Mutations at the contact surface of a three-helix binder for a DUF2620 domain protein

The site examined here poses a problem of mixed chemistry. Most of the surface is greasy: methionine, leucine, isoleucine and alanine side chains on the target's helices, with a tyrosine at one edge. A binder has to cover these groups with nonpolar side chains of suitable size. The same surface also exposes polar groups, including backbone atoms that can form hydrogen bonds, and covering those without offering a partner is costly. The target is the DUF2620 domain-containing protein from the Terrabacteria group, and the binder is a 74-residue minibinder. Every structure and every binding effect described below was calculated; none was measured in a laboratory.

Target sequence: MRIVIGGQLGKQEIEQCIRSLNLPGVEVEILDDMQATMDIQSGRADYYLGACLTGGGGALAMAIALLGYGKCRALTEADEATIKAALDAGVKAFGFTPQLTSQVVPLLVGEMAGRK

Starting binder sequence: SELELAEIVEKNMEKYAKSSEGDKSDKERKKFLDKAIDIFFEKLLKRSENASEKERRKIIELYYKIKEIIKKFQ

This is the structural model for those sequences.
């Protein structure tokens, strides 16, 4: 499973949080937003995570443009049920504020890994 | 190709313009998409330096078409 990180803020913190989970078969890479979303569109990456001060809108704008609104979700809280519903709906790109990284990333990536 | 990516974005913007979905106001949605389109096409044109002049002109035409679509949000 390959996760690509974009957005304007907290990219290194997201990367470190994912790596700290020590999940087998999980690759993570920081890319610019255009390359990250191109990798999702082509199937070379499985998921996009990005953070910005506006709660995901700015971090997701490139993804919305290339992937479409239905593949993108802004998360306003670390809620397991919300995350499961988004993954069930086929969401590939997630945005959130940097303050949520430590709460959202473990739940989100843990659920992604459990489905692979 | 860069032209194919520009065409995908144009189609997504048409679909998004027709959708009533989303939690954001039309002004906030318009603002984020307008900025993303500028950034996307700036990068796309830089990547297309080896594309034909005809292809680059079509990418620019798609850029302006998309900007008009976003203006119609609301």
């Amino acid at each position: 499973m390959r996760i690509v990180i974009g957005g304007q803020l907290g990219k290194q913190e997201i990367e470190q949080c994912i790596r700290s989970l020590n999940l087998p078969g999980v690759e993570v890479e920081i890319l610019d937003d255009m390359q990250a979303t191109m990798d999702i569109q082509s199937g070379r990456a499985d998921y996009y995570l990005g953070a910005c001060l506006t709660g995901g809108g700015g971090a997701l704008a490139m993804a919305i443009a290339l992937l479409g609104y239905g593949k993108c979700r802004a998360l306003t809280e670390a809620d397991e049920a919300t995350i499961k519903a988004a993954l069930d709906a086929g969401v590939k790109a997630f945005g959130f504020t940097p303050q949520l990284t430590s709460q959202v990333v473990p739940l989100l990536v843990g659920e992604m890994a459990g489905r692979k | 190709s860069e032209l194919e990516l520009a065409e995908i974005v144009e189609k997504n913007m048409e679909k998004y313009a027709k959708s009533s979905e989303g939690d954001k106001s039309d002004k906030e949605r318009k603002k984020f998409l307008d900025k993303a389109i500028d950034i996307f096409f700036e990068k796309l044109l830089k990547r297309s330096e080896n594309a034909s002049e005809k292809e680059r002109r079509k990418i620019i035409e798609l850029y302006y078409k998309i900007k008009e679509i976003i203006k119609k949000f609301q």

In the starting model, helices 1 and 2 of the binder face the target. On helix 1, V9, N12, M13 and Y16 meet the target's A65, L66, G68 and Y69, and the N12 side chain hydrogen-bonds to the backbone of A65 and L66. On helix 2, F32, L33, A36 and F40 cover a stretch from the target's T54 to L66, and F40 also reaches the target's M34. Nearby, K43 pairs with the target's D32 and R47 packs against the target's M38. This design is the first baseline. Each trial mutates the current baseline, which changes only when a variant is predicted to do better.

Trial 1. Quick pass on V9N, M13I, E21L and L44A, made together: predicted to hurt binding, by a wide margin. The baseline stays. In it, V9 on helix 1 packs against the target's A65 and L66, and M13, farther along the helix, packs against A65. E21, in the loop after helix 1, and L44, on helix 2, make only slight contact with the target's Y69 and M34. With all four changed, the model gives no interface dependable enough to read. A likely contributor is V9N, which sets a polar amide against a greasy surface, but the trial cannot separate the four.

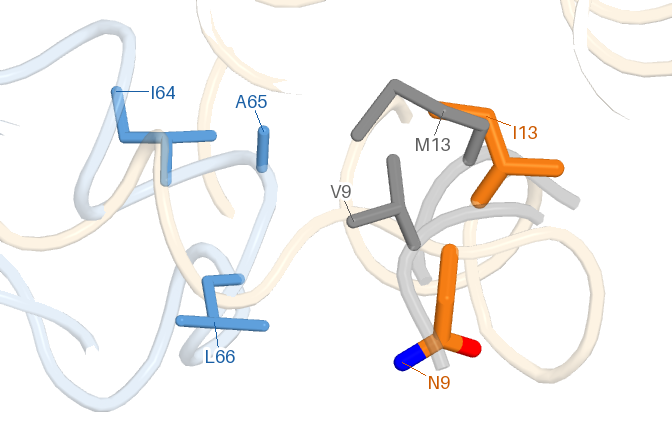
V9N and M13I laid onto the earlier design's pose, near the target's I64, A65 and L66; the old side chains are gray, the new ones orange and the target's residues blue. In every panel, a dashed line is a polar contact in that particular model; the text counts only contacts that most of the models share.

Trial 2. If the binder undergoes G22V and I37F, its complex with the target is predicted to form less readily. The baseline is kept. G22 lies in the loop after helix 1, at the fringe of the target's Y69, and I37 sits on helix 2, just touching the target's A65. Neither contact can be traced reliably in the variant. Both new side chains are larger than the ones they replace, so crowding is a possible cause, though the share of each mutation is unknown.

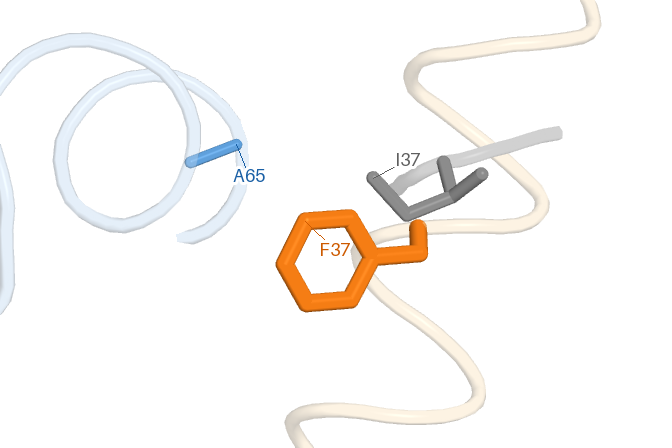
I37F, with the target's A65.

Trial 3. Entry: I37N alone, binder against the target, a predicted regression from the running best. The baseline is unchanged. I37 on helix 2 makes only a light contact with the target's A65, and the variant's model offers no reliable contact to compare with it. Because this is a single mutation, the loss belongs to position 37 itself. The probable reason is polarity: asparagine replaces a nonpolar side chain beside a nonpolar alanine.

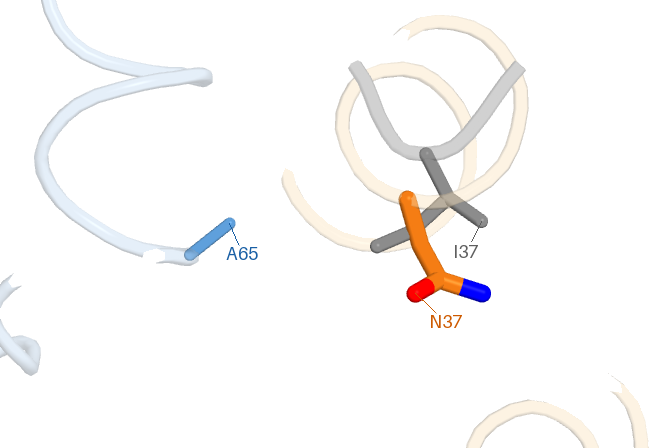
I37N, with the target's A65.

Trial 4. Annotation for the binder: E28S with E68A is predicted to make it bind the target better. The pair is carried forward into a new baseline. E28 is on helix 2 and E68 on helix 3, and neither has a steady contact with the target before or after the change. Both mutations remove a negative charge, but the contacts do not explain the gain, and the trial does not show which of the two matters.

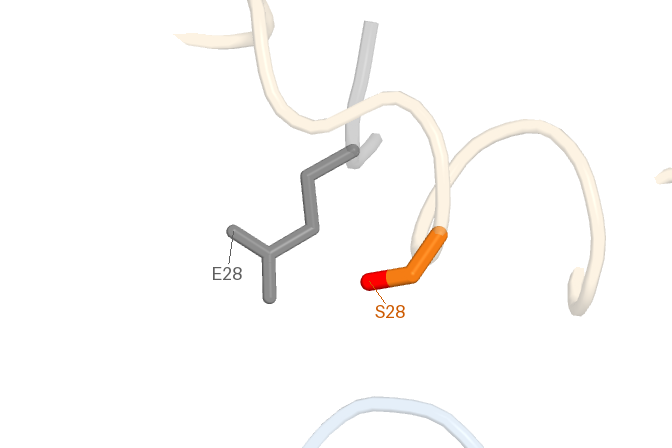
E28S; no target residue is close enough to be drawn.

Trial 5. Quick pass on N12R and F40W: the pair is expected to hurt binding badly. The baseline stays. On helix 1, the N12 side chain hydrogen-bonds to the backbone of the target's A65 and L66 and packs against G68. On helix 2, F40 rests among the target's M34, M62 and L66. Once both are replaced, the predicted interface can no longer be trusted in detail. Both replacements are bulkier than the originals, which may be too much for closely packed positions, but the two effects are not separated.

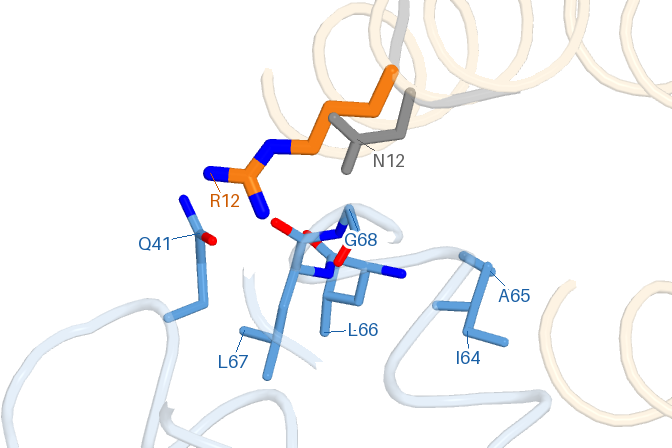
N12R laid onto the earlier design's pose, near the target's Q41, I64, A65, L66, L67 and G68.

Trial 6. If the binder undergoes K43G, its complex with the target is predicted to form more readily. The mutation enters the baseline. K43, on helix 2, forms a salt bridge with the target's D32 and packs against M34. Glycine has no side chain to do either, and only a light touch on M34 remains. This is a single mutation, so the gain is its own, even though contacts are lost. The inference is that this charge pair contributes little overall, perhaps because both charges must give up water to meet.

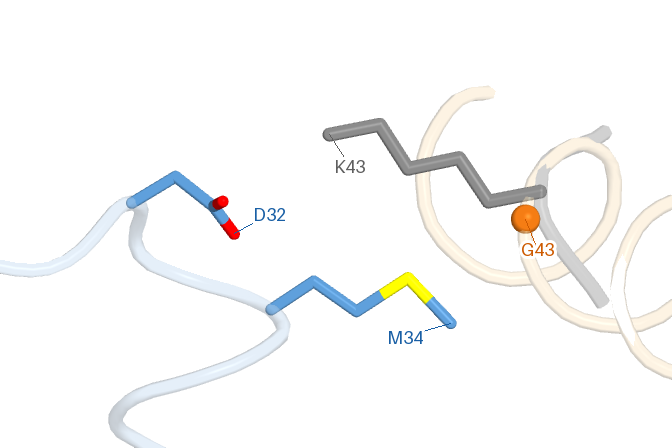
K43G, with the target's D32 and M34.

Trial 7. Entry: E14G and F32A, binder against the target, a large predicted regression from the running best. The baseline is retained. E14 on helix 1 has no steady partner on the target, while F32 on helix 2 packs against the target's G57 and G58. No dependable contacts can be assigned to the variant. F32A gives up an aromatic ring and E14G removes a side chain from a helix. Either could contribute, and the contacts do not settle which one does.

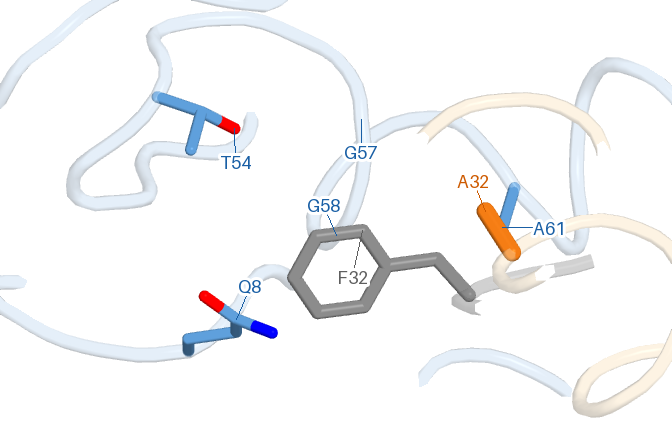
F32A laid onto the earlier design's pose, near the target's Q8, T54, G57, G58 and A61.

Trial 8. Annotation for the binder: M13L, S20P, D26P and N50G together are predicted to make it bind the target worse. The baseline stays. M13 on helix 1 now packs against both I64 and A65 of the target; as leucine it keeps A65 and loses I64. The other three mutations lie in loops and have no steady target contact in either model. E21, which is not mutated, gains packing against the target's Y69, yet the prediction still falls. Leucine's shorter reach may explain part of this, but the loop changes cannot be excluded.

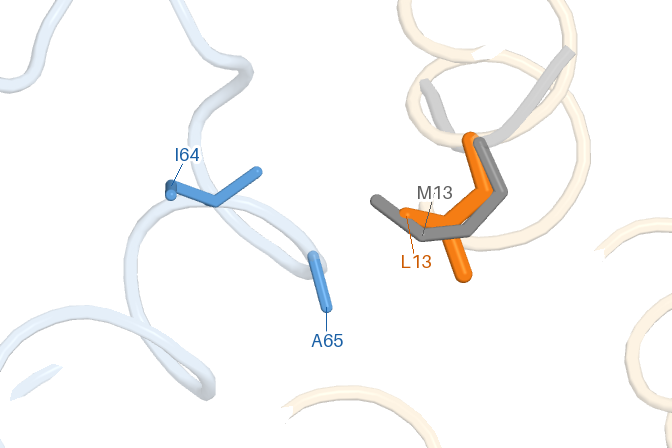
M13L, with the target's I64 and A65.

Trial 9. Quick pass on L33A and L44F: predicted to hurt binding, and strongly. Neither is carried forward. Both residues are on helix 2, where L33 packs against the target's A61 and I64 and L44 against M34. The variant's interface is too uncertain to describe. One side chain shrinks and the other grows, so a poor match in size at either place is a reasonable inference, with no way to divide the blame.

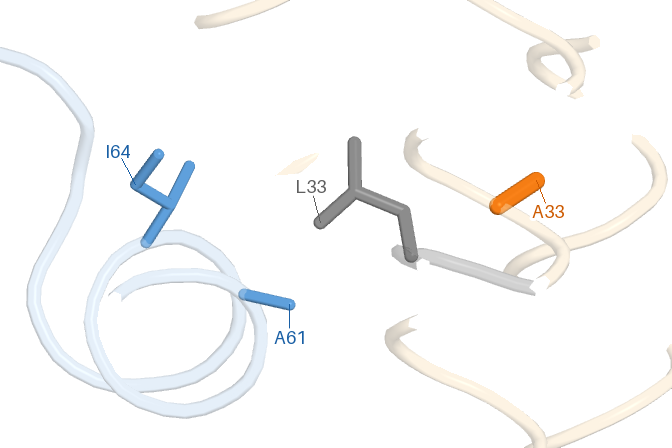
L33A, with the target's A61 and I64.

Trial 10. If the binder undergoes Y16R and E21D, its complex with the target is predicted to form far less readily. The baseline holds. Y16 on helix 1 packs against the target's I64 and Y69, whereas E21 in the following loop has no steady contact. No trustworthy arrangement emerges for the pair. The likelier problem is Y16R, which brings a positive charge to a spot lined by an isoleucine and an aromatic ring, although E21D was not tested apart from it.

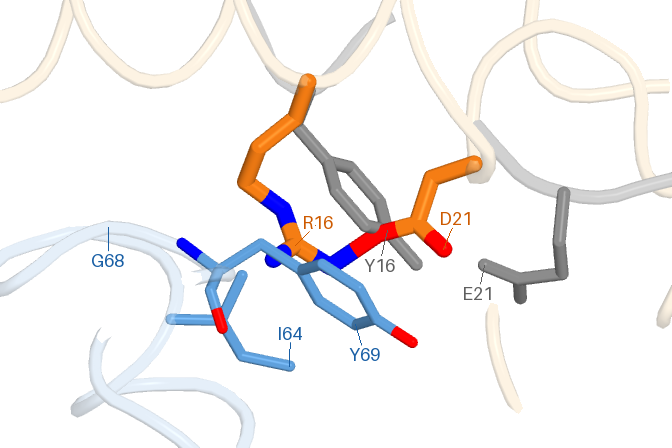
Y16R and E21D laid onto the earlier design's pose, near the target's I64, G68 and Y69.

Trial 11. Entry: N12Y, binder against the target, a large predicted regression from the running best. The baseline is unchanged. N12 on helix 1 has its side chain hydrogen-bonded to the backbone of the target's A65 and L66, and it also packs against G68. With tyrosine there, the model no longer settles on a credible interface. This mutation stands alone, so the loss is assigned to position 12. Tyrosine is much larger than asparagine and lacks its amide, and probably cannot take over the same role in the same space.

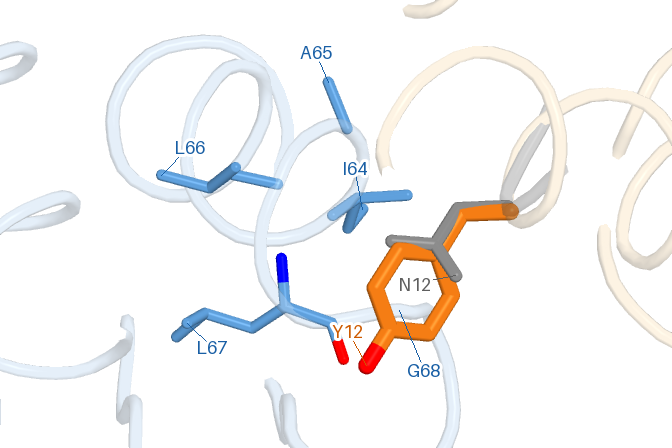
N12Y laid onto the earlier design's pose, near the target's I64, A65, L66, L67 and G68.

Trial 12. Annotation for the binder: N12Q with G43E is predicted to make it bind the target much worse. The baseline stays. N12 contributes the same hydrogen bonds to the backbone of A65 and L66 and the same packing on the target's G68, while G43 on helix 2 only skims the target's M34. Neither new side chain can be placed with confidence. Glutamine keeps the amide but is longer, so size may matter at position 12 as well as polarity. G43E adds a negative charge at the same time, and the trial leaves the two entangled.

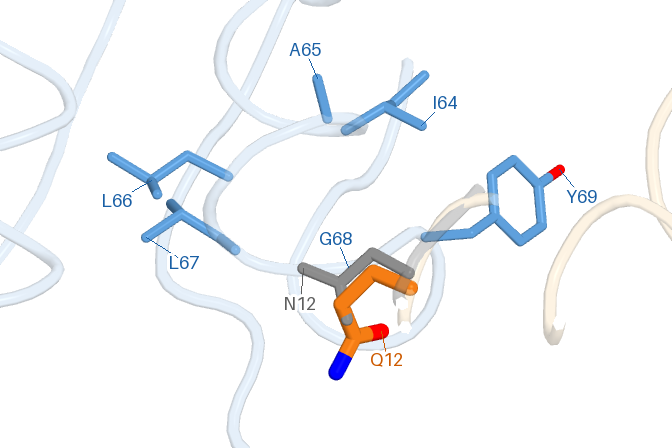
N12Q laid onto the earlier design's pose, near the target's I64, A65, L66, L67, G68 and Y69.

Trial 13. Quick pass on R29Q and F40K: this pair, too, is modelled as hurting binding by a wide margin. The baseline is kept. R29, on helix 2, lightly touches the target's Y69. F40, on the same helix, packs against the target's M34, M62 and L66. The variant has no interface that can be read reliably. F40K replaces an aromatic ring with a charged chain among three nonpolar residues, which is the more plausible source of the loss, though R29Q may add to it.

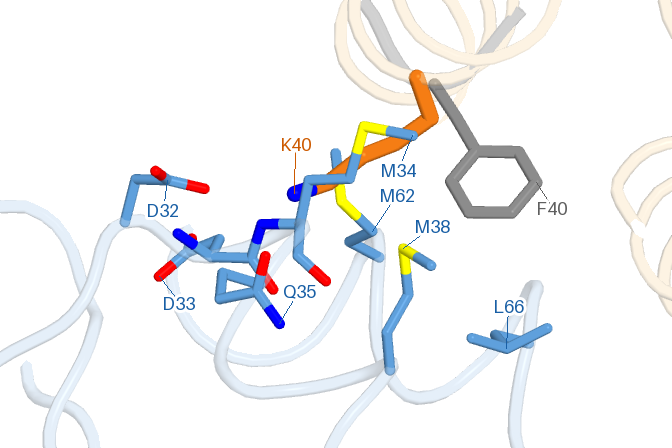
F40K laid onto the earlier design's pose, near the target's D32, D33, M34, Q35, M38, M62 and L66.

Trial 14. If the binder undergoes L5F and R47Q, its complex with the target is predicted to form much less readily. The baseline remains. L5, near the start of helix 1, lies at the margin of the target's M38, Q41 and L66, and R47 on helix 2 packs against M38. Neither position has a reliable contact after the change. R47Q shortens the side chain and removes its charge, while L5F adds bulk. Both alter the surroundings of M38, so the loss cannot be pinned on one.

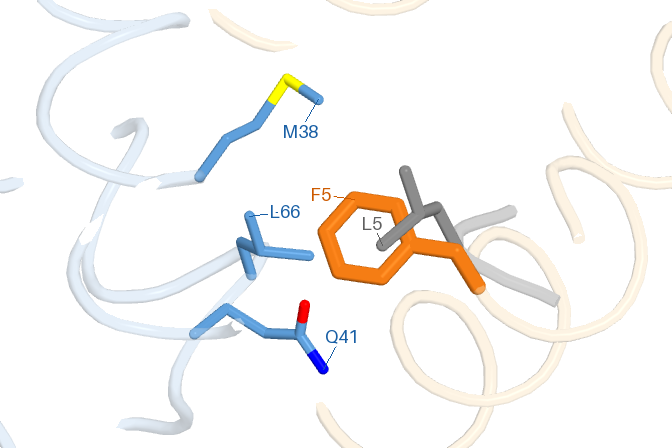
L5F laid onto the earlier design's pose, near the target's M38, Q41 and L66.

Trial 15. Entry: R29E, F40Y, L44I and R47Q, binder against the target, a large predicted regression from the running best. The baseline is not replaced. All four positions are on helix 2. R29 touches the target's Y69 lightly, F40 packs against M34, M62 and L66, L44 against M34, and R47 against M38. None of these contacts can be confirmed in the variant. F40Y keeps the ring but adds a polar hydroxyl in greasy surroundings, a possible contributor among four changes that cannot be told apart.

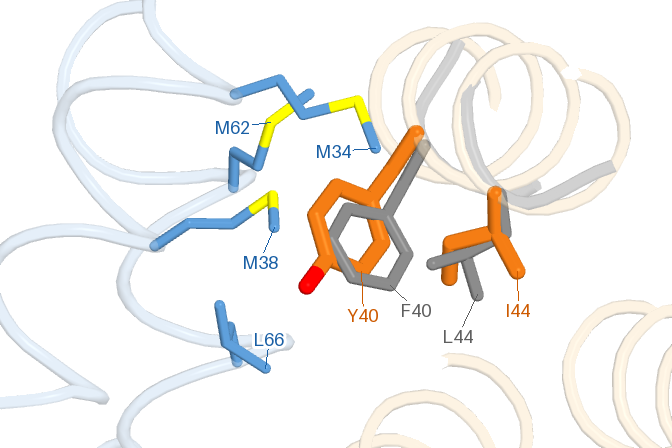
F40Y and L44I laid onto the earlier design's pose, near the target's M34, M38, M62 and L66.

Trial 16. Annotation for the binder: D26N and F40P are predicted to make it bind the target far worse. The baseline stays. D26 is in the loop before helix 2 and has no steady target contact; F40 still packs against the target's M34, M62 and L66. With both mutated, no believable interface is recovered. Proline is smaller than phenylalanine, has no aromatic ring and suits the middle of a helix poorly, so F40P is the likelier cause, though D26N is not ruled out.

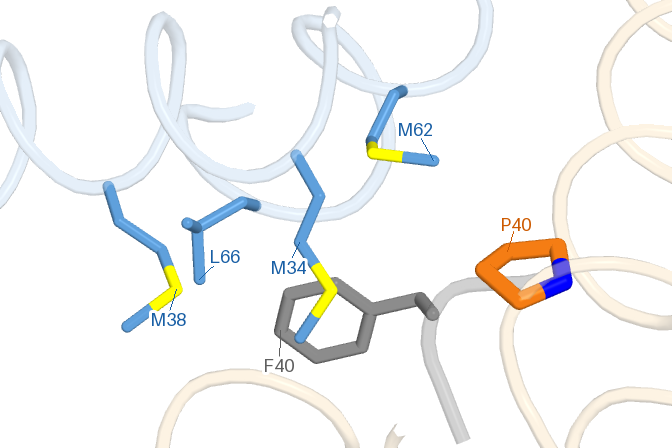
F40P laid onto the earlier design's pose, near the target's M34, M38, M62 and L66.

Trial 17. Quick pass on Y16L and R29L: predicted to help binding. Both are carried into the baseline. Y16 on helix 1 packs against the target's I64 and Y69; as leucine it keeps Y69 and gives up I64. R29 on helix 2 moves from a slight contact with Y69 to an equally slight one with I64. Both new side chains are nonpolar, which suits this edge of the target, and that may outweigh the lost packing. The two mutations are not separated.

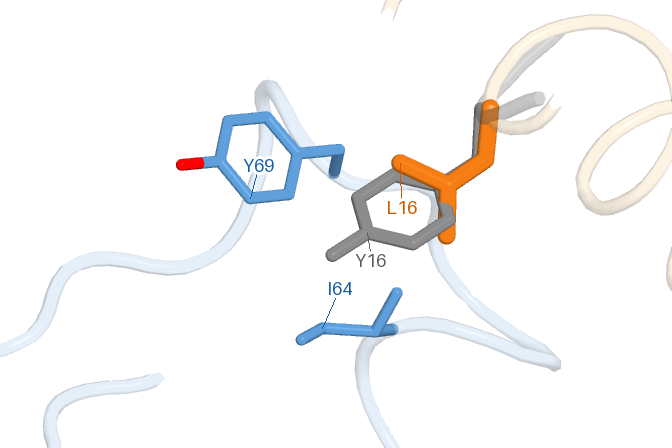
Y16L, with the target's I64 and Y69.

Trial 18. If the binder undergoes L33F and R47F, its complex with the target is predicted to form far less readily. The baseline stands. On helix 2, L33 packs against the target's A61 and I64, and phenylalanine keeps both contacts. R47 hydrogen-bonds to the target's Q35 and packs against M38; phenylalanine there has no steady contact at all. M13, unmutated on helix 1, also loses its packing on I64. The loss of a polar, charged side chain at position 47 may matter most, but L33F cannot be cleared.

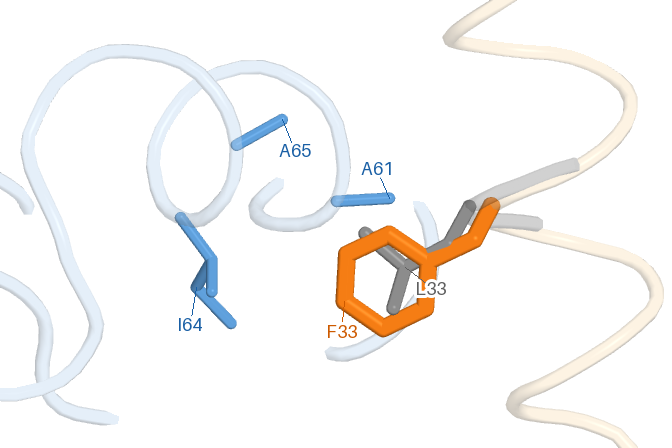
L33F, with the target's A61, I64 and A65.

Trial 19. Entry: I8R, G22P, K31R and F32A, binder against the target, a predicted improvement on the running best. All four join the baseline. I8 on helix 1 packs against the target's L66, and arginine keeps that contact while adding Q41. In the loop, G22 has no steady contact, but P22 packs against Y69. K31R, on helix 2, touches nothing steadily before or after. F32 gives up its packing on G57 and G58, and A32 only brushes G58 and A61. The gains at positions 8 and 22 may offset that loss, but the credit belongs to the group.

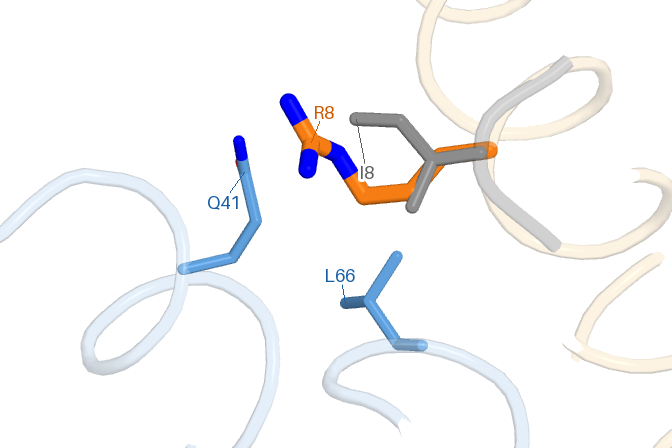
I8R, with the target's Q41 and L66.

The overall best design is the one from trial 19. It is predicted to bind far better than the starting design, and it carries E28S, E68A, K43G, Y16L, R29L, I8R, G22P, K31R and F32A.

Final binder sequence: SELELAERVEKNMEKLAKSSEPDKSDKSLKRALDKAIDIFFEGLLKRSENASEKERRKIIELYYKIKAIIKKFQ

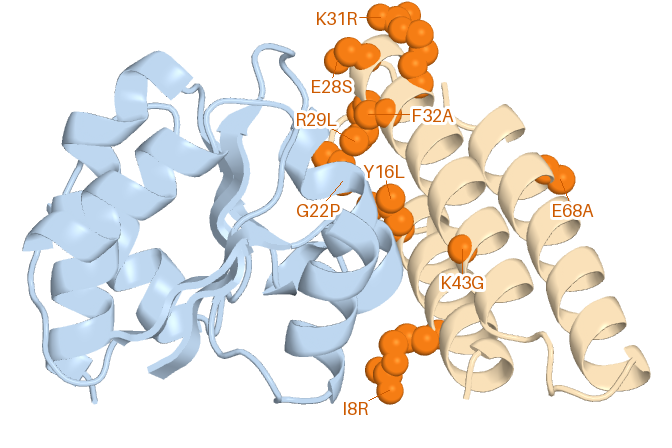
The whole final complex, with the target in pale blue, the binder in pale orange, and the side chains that differ from the start shown as orange spheres.

What this target wants from a binder, as far as the predictions go, is a mostly nonpolar face with a few well-placed polar groups. On helix 1, V9 and M13 cover the target's I64, A65 and L66, and L5 reaches M38. On helix 2, L33, A36, I39, F40 and L44 cover A61, M62, I64, L66 and M34. The predictions favor keeping F40 in particular: tryptophan, lysine, tyrosine and proline all appear in strongly losing variants, though always with other mutations. Changes at positions 5, 9, 13, 33 and 44 also appear only in losing groups, so the case for each of those residues is suggestive, not proven.

The clearest polar requirement is N12, whose side chain hydrogen-bonds to the backbone of A65 and L66. Tyrosine fails there on its own, and arginine and glutamine fail in company. Position 37 favors a nonpolar side chain, since asparagine alone is predicted to weaken binding. Arginine looks preferable at position 47, near Q35 and M38, where glutamine and phenylalanine occur only in losing groups.

At position 16, both tyrosine and leucine sit in workable designs, while arginine appears in a strongly losing pair, so the predictions favor a nonpolar or aromatic group facing Y69. At position 43, glycine is preferred over lysine despite the lost salt bridge to D32; a visible charge pair is therefore not a reliable sign of better predicted binding. Position 32 shows the limits of grouped evidence, since alanine belongs to one losing set and one winning set. R8 and P22 are favored only as part of their group. The predictions advise against placing charge or extra bulk in the greasy center, and against disturbing N12.